Mutating a minibinder against bacterial glutathione S-transferase

The binder covered a surface of bacterial glutathione S-transferase where loops and helices presented aromatic and aliphatic side chains among charged and polar ones. It was a minibinder of 65 residues with three helices.

Target sequence: MIQVTAFKWVPDFAQGSVRDIRVRWALEEAGLGYDDRLIGFEDQSTPAYRSLQPFGQVPAYSDGKVQMFESGAIVLWIAQNSSELMPDDLAGHALVMTWLFAAMNSVEPLVAELAGIDFFNADKAWAKERRPEVEAALRGRLSDLQDALGDRRWFANDRFSAADILMAHVLRDLRHTDIVASFPALAAYVTRAEARPAFKRALADQLRPFGEYEAIQRAAV

Starting binder: MLTEEEQKRLEELADELFEKKGMGDQSRYQKRVFYKQFADIPLDKPDEEVAEEIEEKFLRIMAGL

Computed backbone of the complex, before any changes:
């Protein structure tokens, strides 16, 4: 059975945004079953968990053939045998890889820096000074991204692919802001991705343990 | 094992962090998840130094998300 590590609970701002959803979503699109392997914050620093994910993060993945981490690598691993996520031709495959790495290397670093400022360092003088510069750089990148999307529905081959799982999830990390709304084609793109039944199932799967944990804690009071 | 006084001190310092991070409105049980993570911080030092370790642990936990 495929196993995907995820947190049993995270704070409200992160619910629906943790990176295990990228892998859950890929599995749902591919029609593959899987089990959660739920961890607590106390597991992040243990040698046992670090043997699965050396940085104490989620997700980690296993399927009986491999044990691996890095959500982009895991999504590509799933996609290599899924026509839903990867086209059959070599050139189409190259474009999926191109856009997947664009999401992780050209877009996500700016998004993650802004989110780190907003959720973890908003109280710091350096973060207040830095935020306008990061937002300006991010808006410039999103303008280029919107131009590159053009009138296509999906980034690679105008067909939903593994690349869109990463790109849509990266853009979802801006949902505490109004930034994506400034780019109508990107806003529509995210809405289109979120409307997919597989995304809705993946989101529900990530949120379910959070609700169960909170219900147990509330009843114990 | 923390004494009742030590637990109160730890929770008060953690609550100051949550206010600074805009998480002051989190429920008591949600904050308790974090208090458990801070319980191994040595308390034989000034509040400022304990608070620094609380923030460091908080940021390390968040880096795993």

Each mutant was made from the parent, meaning the best design up to that point, and compared with it. All structures, and all gains, losses and ties, were computed rather than measured.

(1) V33I+L65M altered binder V33, which lay against target W9, F41 and Y213, and the terminal L65, which touched target F7 and V10. The mutant ranked better and became the parent. I33 additionally reached target Q217, while M65 added target P11, V18 and F41 and a backbone hydrogen bond with R19. The longer, flexible methionine probably fitted this hydrophobic patch more fully, although either mutation could have supplied the gain.

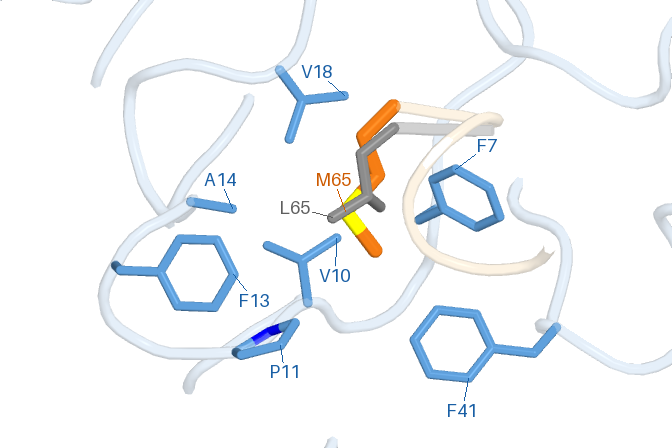
L65M among target F7, V10, P11, V18 and F41, with the old side chain gray, the new one orange and target residues blue. Only one of the repeated predictions is pictured each time, with dashes for its possible hydrogen bonds; the text counts only contacts that most of the models share.

(2) In binder helix 2, K36Y+Q37Y replaced a lysine hydrogen-bonded to target Q217 and a glutamine that touched target F41 and hydrogen-bonded to E42. The calculation disfavored the pair. Y36 found no lasting partner, Y37 kept a bond to E42 but not to its backbone, and binder I33 and F34 lost F41. The bulky rings may have unsettled the helix against the target.

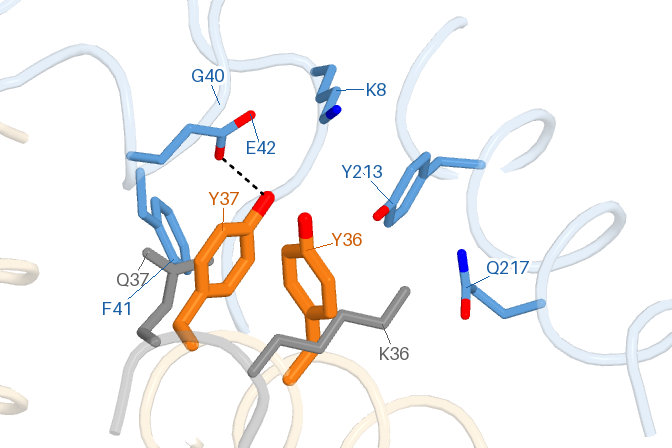
K36Y+Q37Y near target F41, E42 and Q217.

(3) M62F+M65Y put rings in place of binder M62, which touched target P11 and F120, and M65, in the patch around target F7 and V10. This mutant came out behind in the prediction. F62 added target F13 and Y65 added target A14, while binder Q37 lost a hydrogen bond to target E42. The contacts did not readily explain the decline, though rigid rings may have fitted less comfortably than methionine.

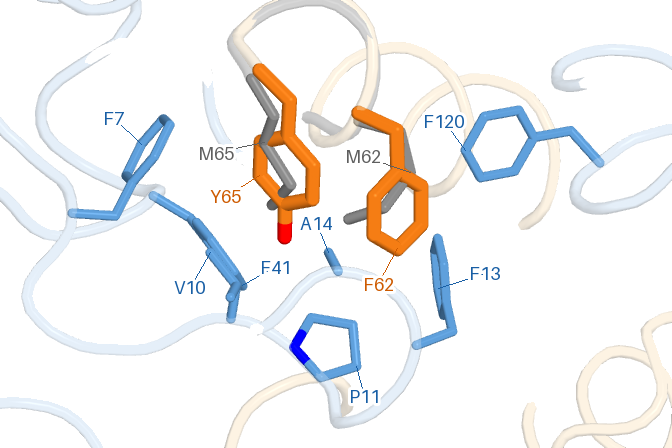
M62F+M65Y with target F7, P11, F13, A14 and F120.

(4) R32L+F58Y changed binder R32 in helix 2, which grazed target Q217 and V221, and F58 in helix 3, which brushed target F120. The ranking was essentially unchanged, and the parent stayed. L32 still skimmed V221, and Y58 lay loosely by target F13 and F120, so both were probably too peripheral to matter much.

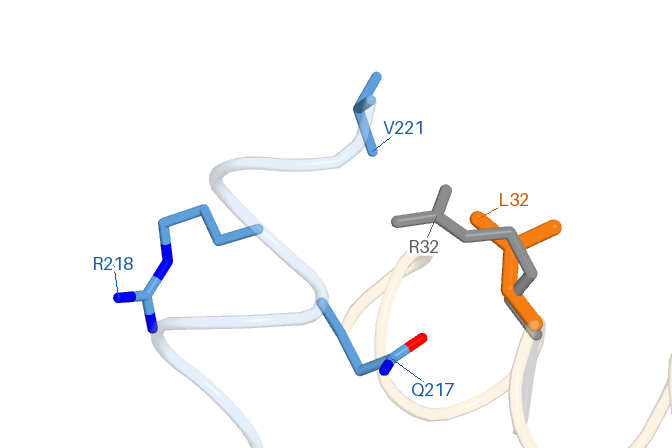
R32L beside target Q217, R218 and V221.

(5) I61R+M65L replaced binder I61, which rested on target F41 and bonded through its backbone to Q44, and restored leucine in the terminal hydrophobic patch. The mutant ranked far worse. R61 kept the same partners, but L65 lost target P11, F41 and the R19 backbone bond while gaining F13. That suggested a preference for methionine at 65, although placing a charge beside F41 may also have been costly.

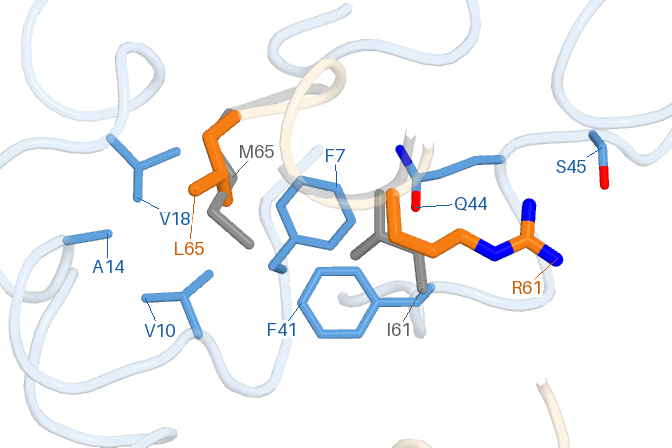
I61R+M65L with target F7, V10, V18, F41 and Q44.

(6) Q30M+R60D involved binder Q30, which lay on target W9 and hydrogen-bonded to D12 and E214, and binder R60, which scarcely reached target Q44. The prediction put the mutant level with the parent, which was retained. M30 gave up the hydrogen bonds but pressed against target W9, E214 and Q217. Extra packing may have offset the lost polar contacts.

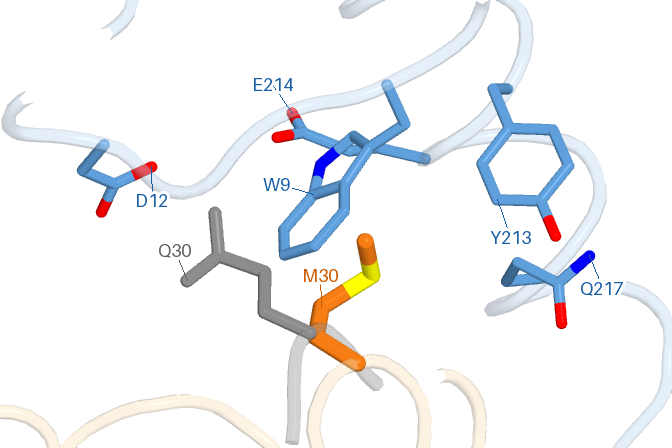
Q30M among target W9, D12, E214 and Q217.

(7) Q30K exchanged that same helix 2 glutamine, the neighbor of target W9, D12 and E214, for lysine. It outperformed the parent in silico and was carried forward. K30 stayed on W9 and formed salt bridges with D12 and E214, although binder M23 lost target P11 and F13. Lysine probably suited the site because its hydrocarbon stem could lie along the tryptophan while its positive tip met the acids.

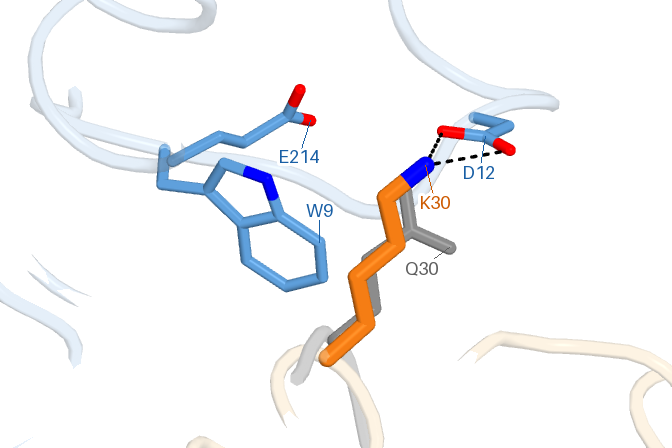
Q30K with target W9, D12 and E214.

(8) Q37L removed the binder amide that sat against target F41 and hydrogen-bonded to E42. The calculation showed no real preference, so glutamine remained. L37 held on to F41 without bonding to E42, which implied that those hydrogen bonds brought little net benefit, as often happens where water competes for them.

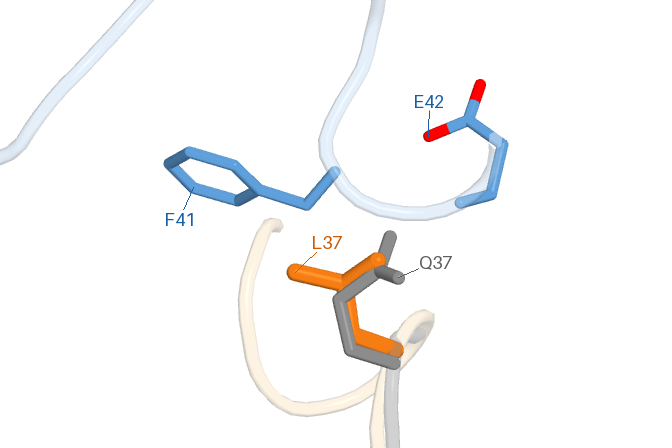
Q37L beside target F41 and E42.

(9) R32P placed proline in binder helix 2, where arginine had only a glancing contact with target Q217. The mutant underperformed in silico. P32 had no persistent target contact, and binder Q37 lost a hydrogen bond to target E42. Since leucine had been tolerated here, the likely cause was helix strain: proline lacks the backbone hydrogen needed for helical bonding.

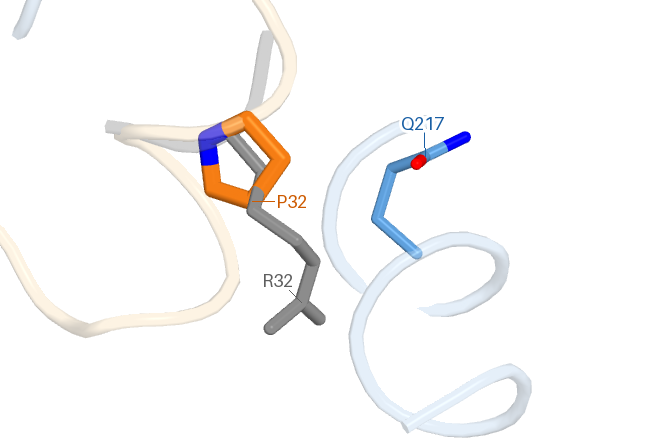
R32P near target Q217.

(10) K21M+G64Y changed separate parts of the binder. K21 in helix 1 touched target F120, hydrogen-bonded to its backbone and formed a salt bridge with D123, while binder G64 shared a backbone hydrogen bond with target V58. The mutant came out far behind in the prediction. M21 kept only the F120 packing. Y64 reached target Q44, R50 and G56 but lost V58, and binder M65 lost target V18 and R19. Tyrosine may have displaced the tail, though its effect could not be separated from losing the lysine.

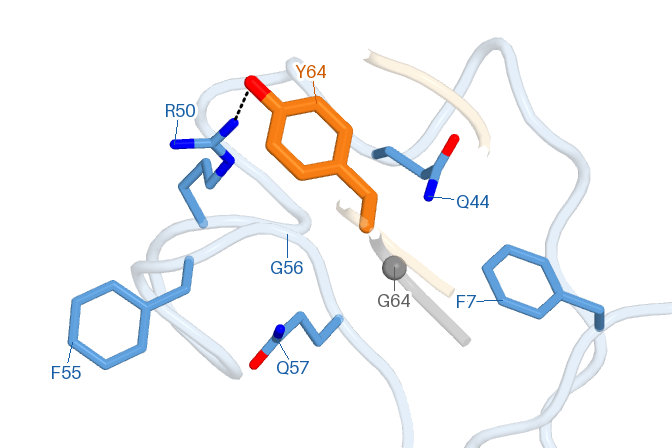
G64Y among target Q44, R50, G56 and Q57.

(11) S27P+F34L altered binder S27, a loop residue with no regular target partner, and F34 in helix 2, which touched target W9, P11 and F41. The calculation favored this mutant, making it the parent. P27 stayed clear of the target, and L34 kept W9 and F41 but left P11, which binder M23 regained. Proline may have stiffened the loop, or leucine may have eased crowding; the contacts did not settle which.

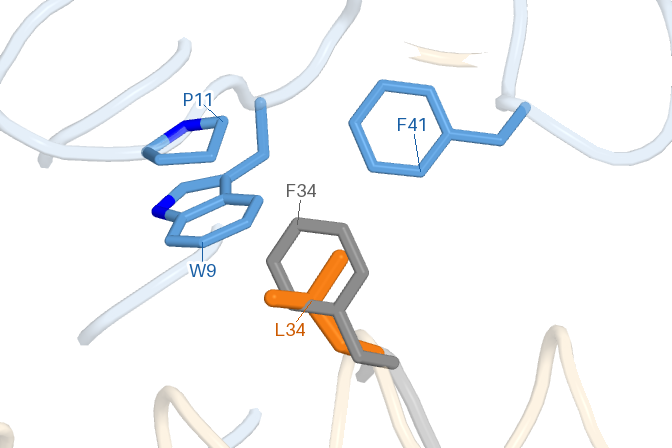
F34L with target W9, P11 and F41.

(12) E55D shortened an acid in binder helix 3 that paired with target K124 but also lay near the negative D123. The result was a near tie, and the parent stood. D55 kept the salt bridge and avoided D123, while binder K21 lost its own bridge to D123. These effects may have canceled.

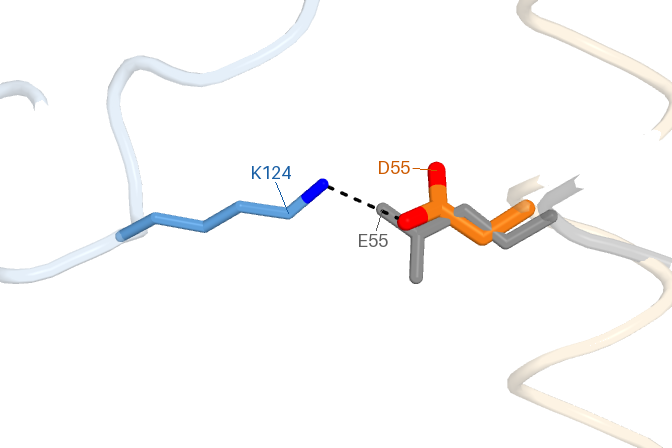
E55D beside target K124.

(13) R32K kept the positive charge at the binder position that brushed target Q217. It ranked about the same and was not adopted. K32 made no sustained target contact, consistent with a position where preserving the helix mattered more than reaching the target.

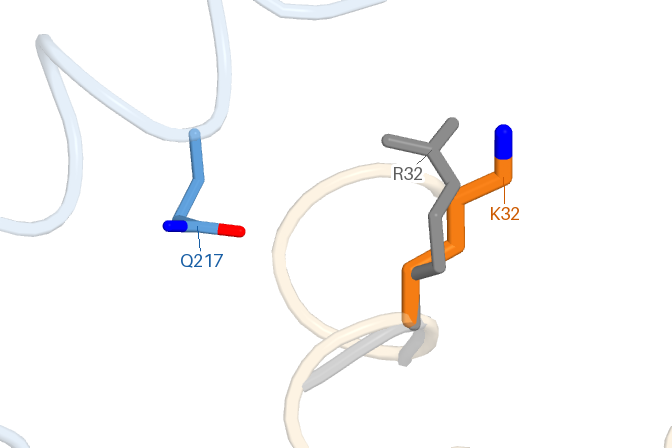
R32K near target Q217.

(14) I61Q+M62F changed neighbors in binder helix 3: I61, against target F41 and Q44, and M62, against target P11, F13 and F120. The pair ranked worse. Q61 still touched F41 and bonded to Q44, and F62 added F41, but binder L34 lost F41, M23 lost P11, and A63 lost its backbone bond to target Q57. Both mutants carrying F62 had fallen behind, suggesting that the ring fitted poorly, though it was never tested alone.

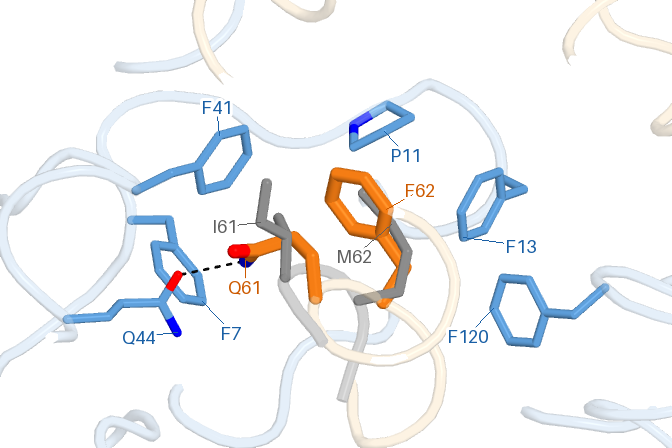
I61Q+M62F with target P11, F13, F41, Q44 and F120.

(15) Y29R+K30M replaced binder Y29, which lay across target E214, Q217 and R218 and hydrogen-bonded to R218, and K30, the partner of target W9, D12 and E214. The calculation strongly disfavored this mutant. R29 lost E214 and brought a positive charge close to R218, M30 could not form salt bridges, and binder L34 lost W9. Repulsion and lost charge pairing probably both contributed.

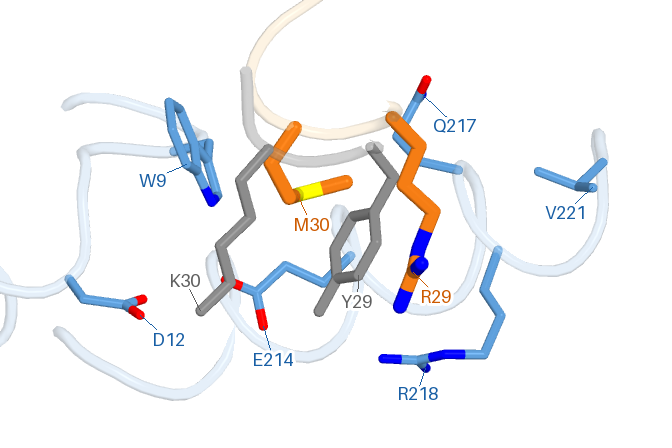
Y29R+K30M among target W9, D12, E214, Q217 and R218.

The best design was mutant 11, carrying S27P+Q30K+V33I+F34L+L65M. It ranked far better than the starting binder, and its interface was predicted with confidence.

Final binder: MLTEEEQKRLEELADELFEKKGMGDQPRYKKRILYKQFADIPLDKPDEEVAEEIEEKFLRIMAGM

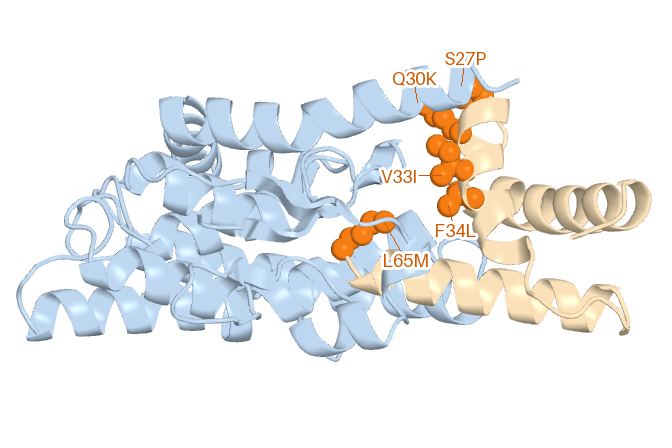
The final complex, with the target pale blue, the binder pale orange and side chains that differ from the start as orange spheres.

The predictions favored a binder with lysine at 30, between target D12 and E214, the only gain traced to a single mutation. They also favored aliphatic side chains against the target's hydrophobic surface: binder I33 and L34 on target W9, and a flexible M65 by target F7, V10 and V18. These, like the loop proline at 27, arrived in pairs, so their individual worth remained uncertain. The favored design retained binder K21 by target F120 and D123, Y29 by target R218, I61 and M62 on the target's phenylalanines, and a small G64 in a tail held by backbone hydrogen bonds.

Binder positions 32, 37, 55, 58 and 60 tolerated some change without predicted benefit. The calculation disfavored proline within helix 2 and, on the evidence of paired mutations, rings at 36, 37, 62, 64 and 65, polar side chains at 61, a positive charge facing target R218, and loss of the lysines at 21 and 30.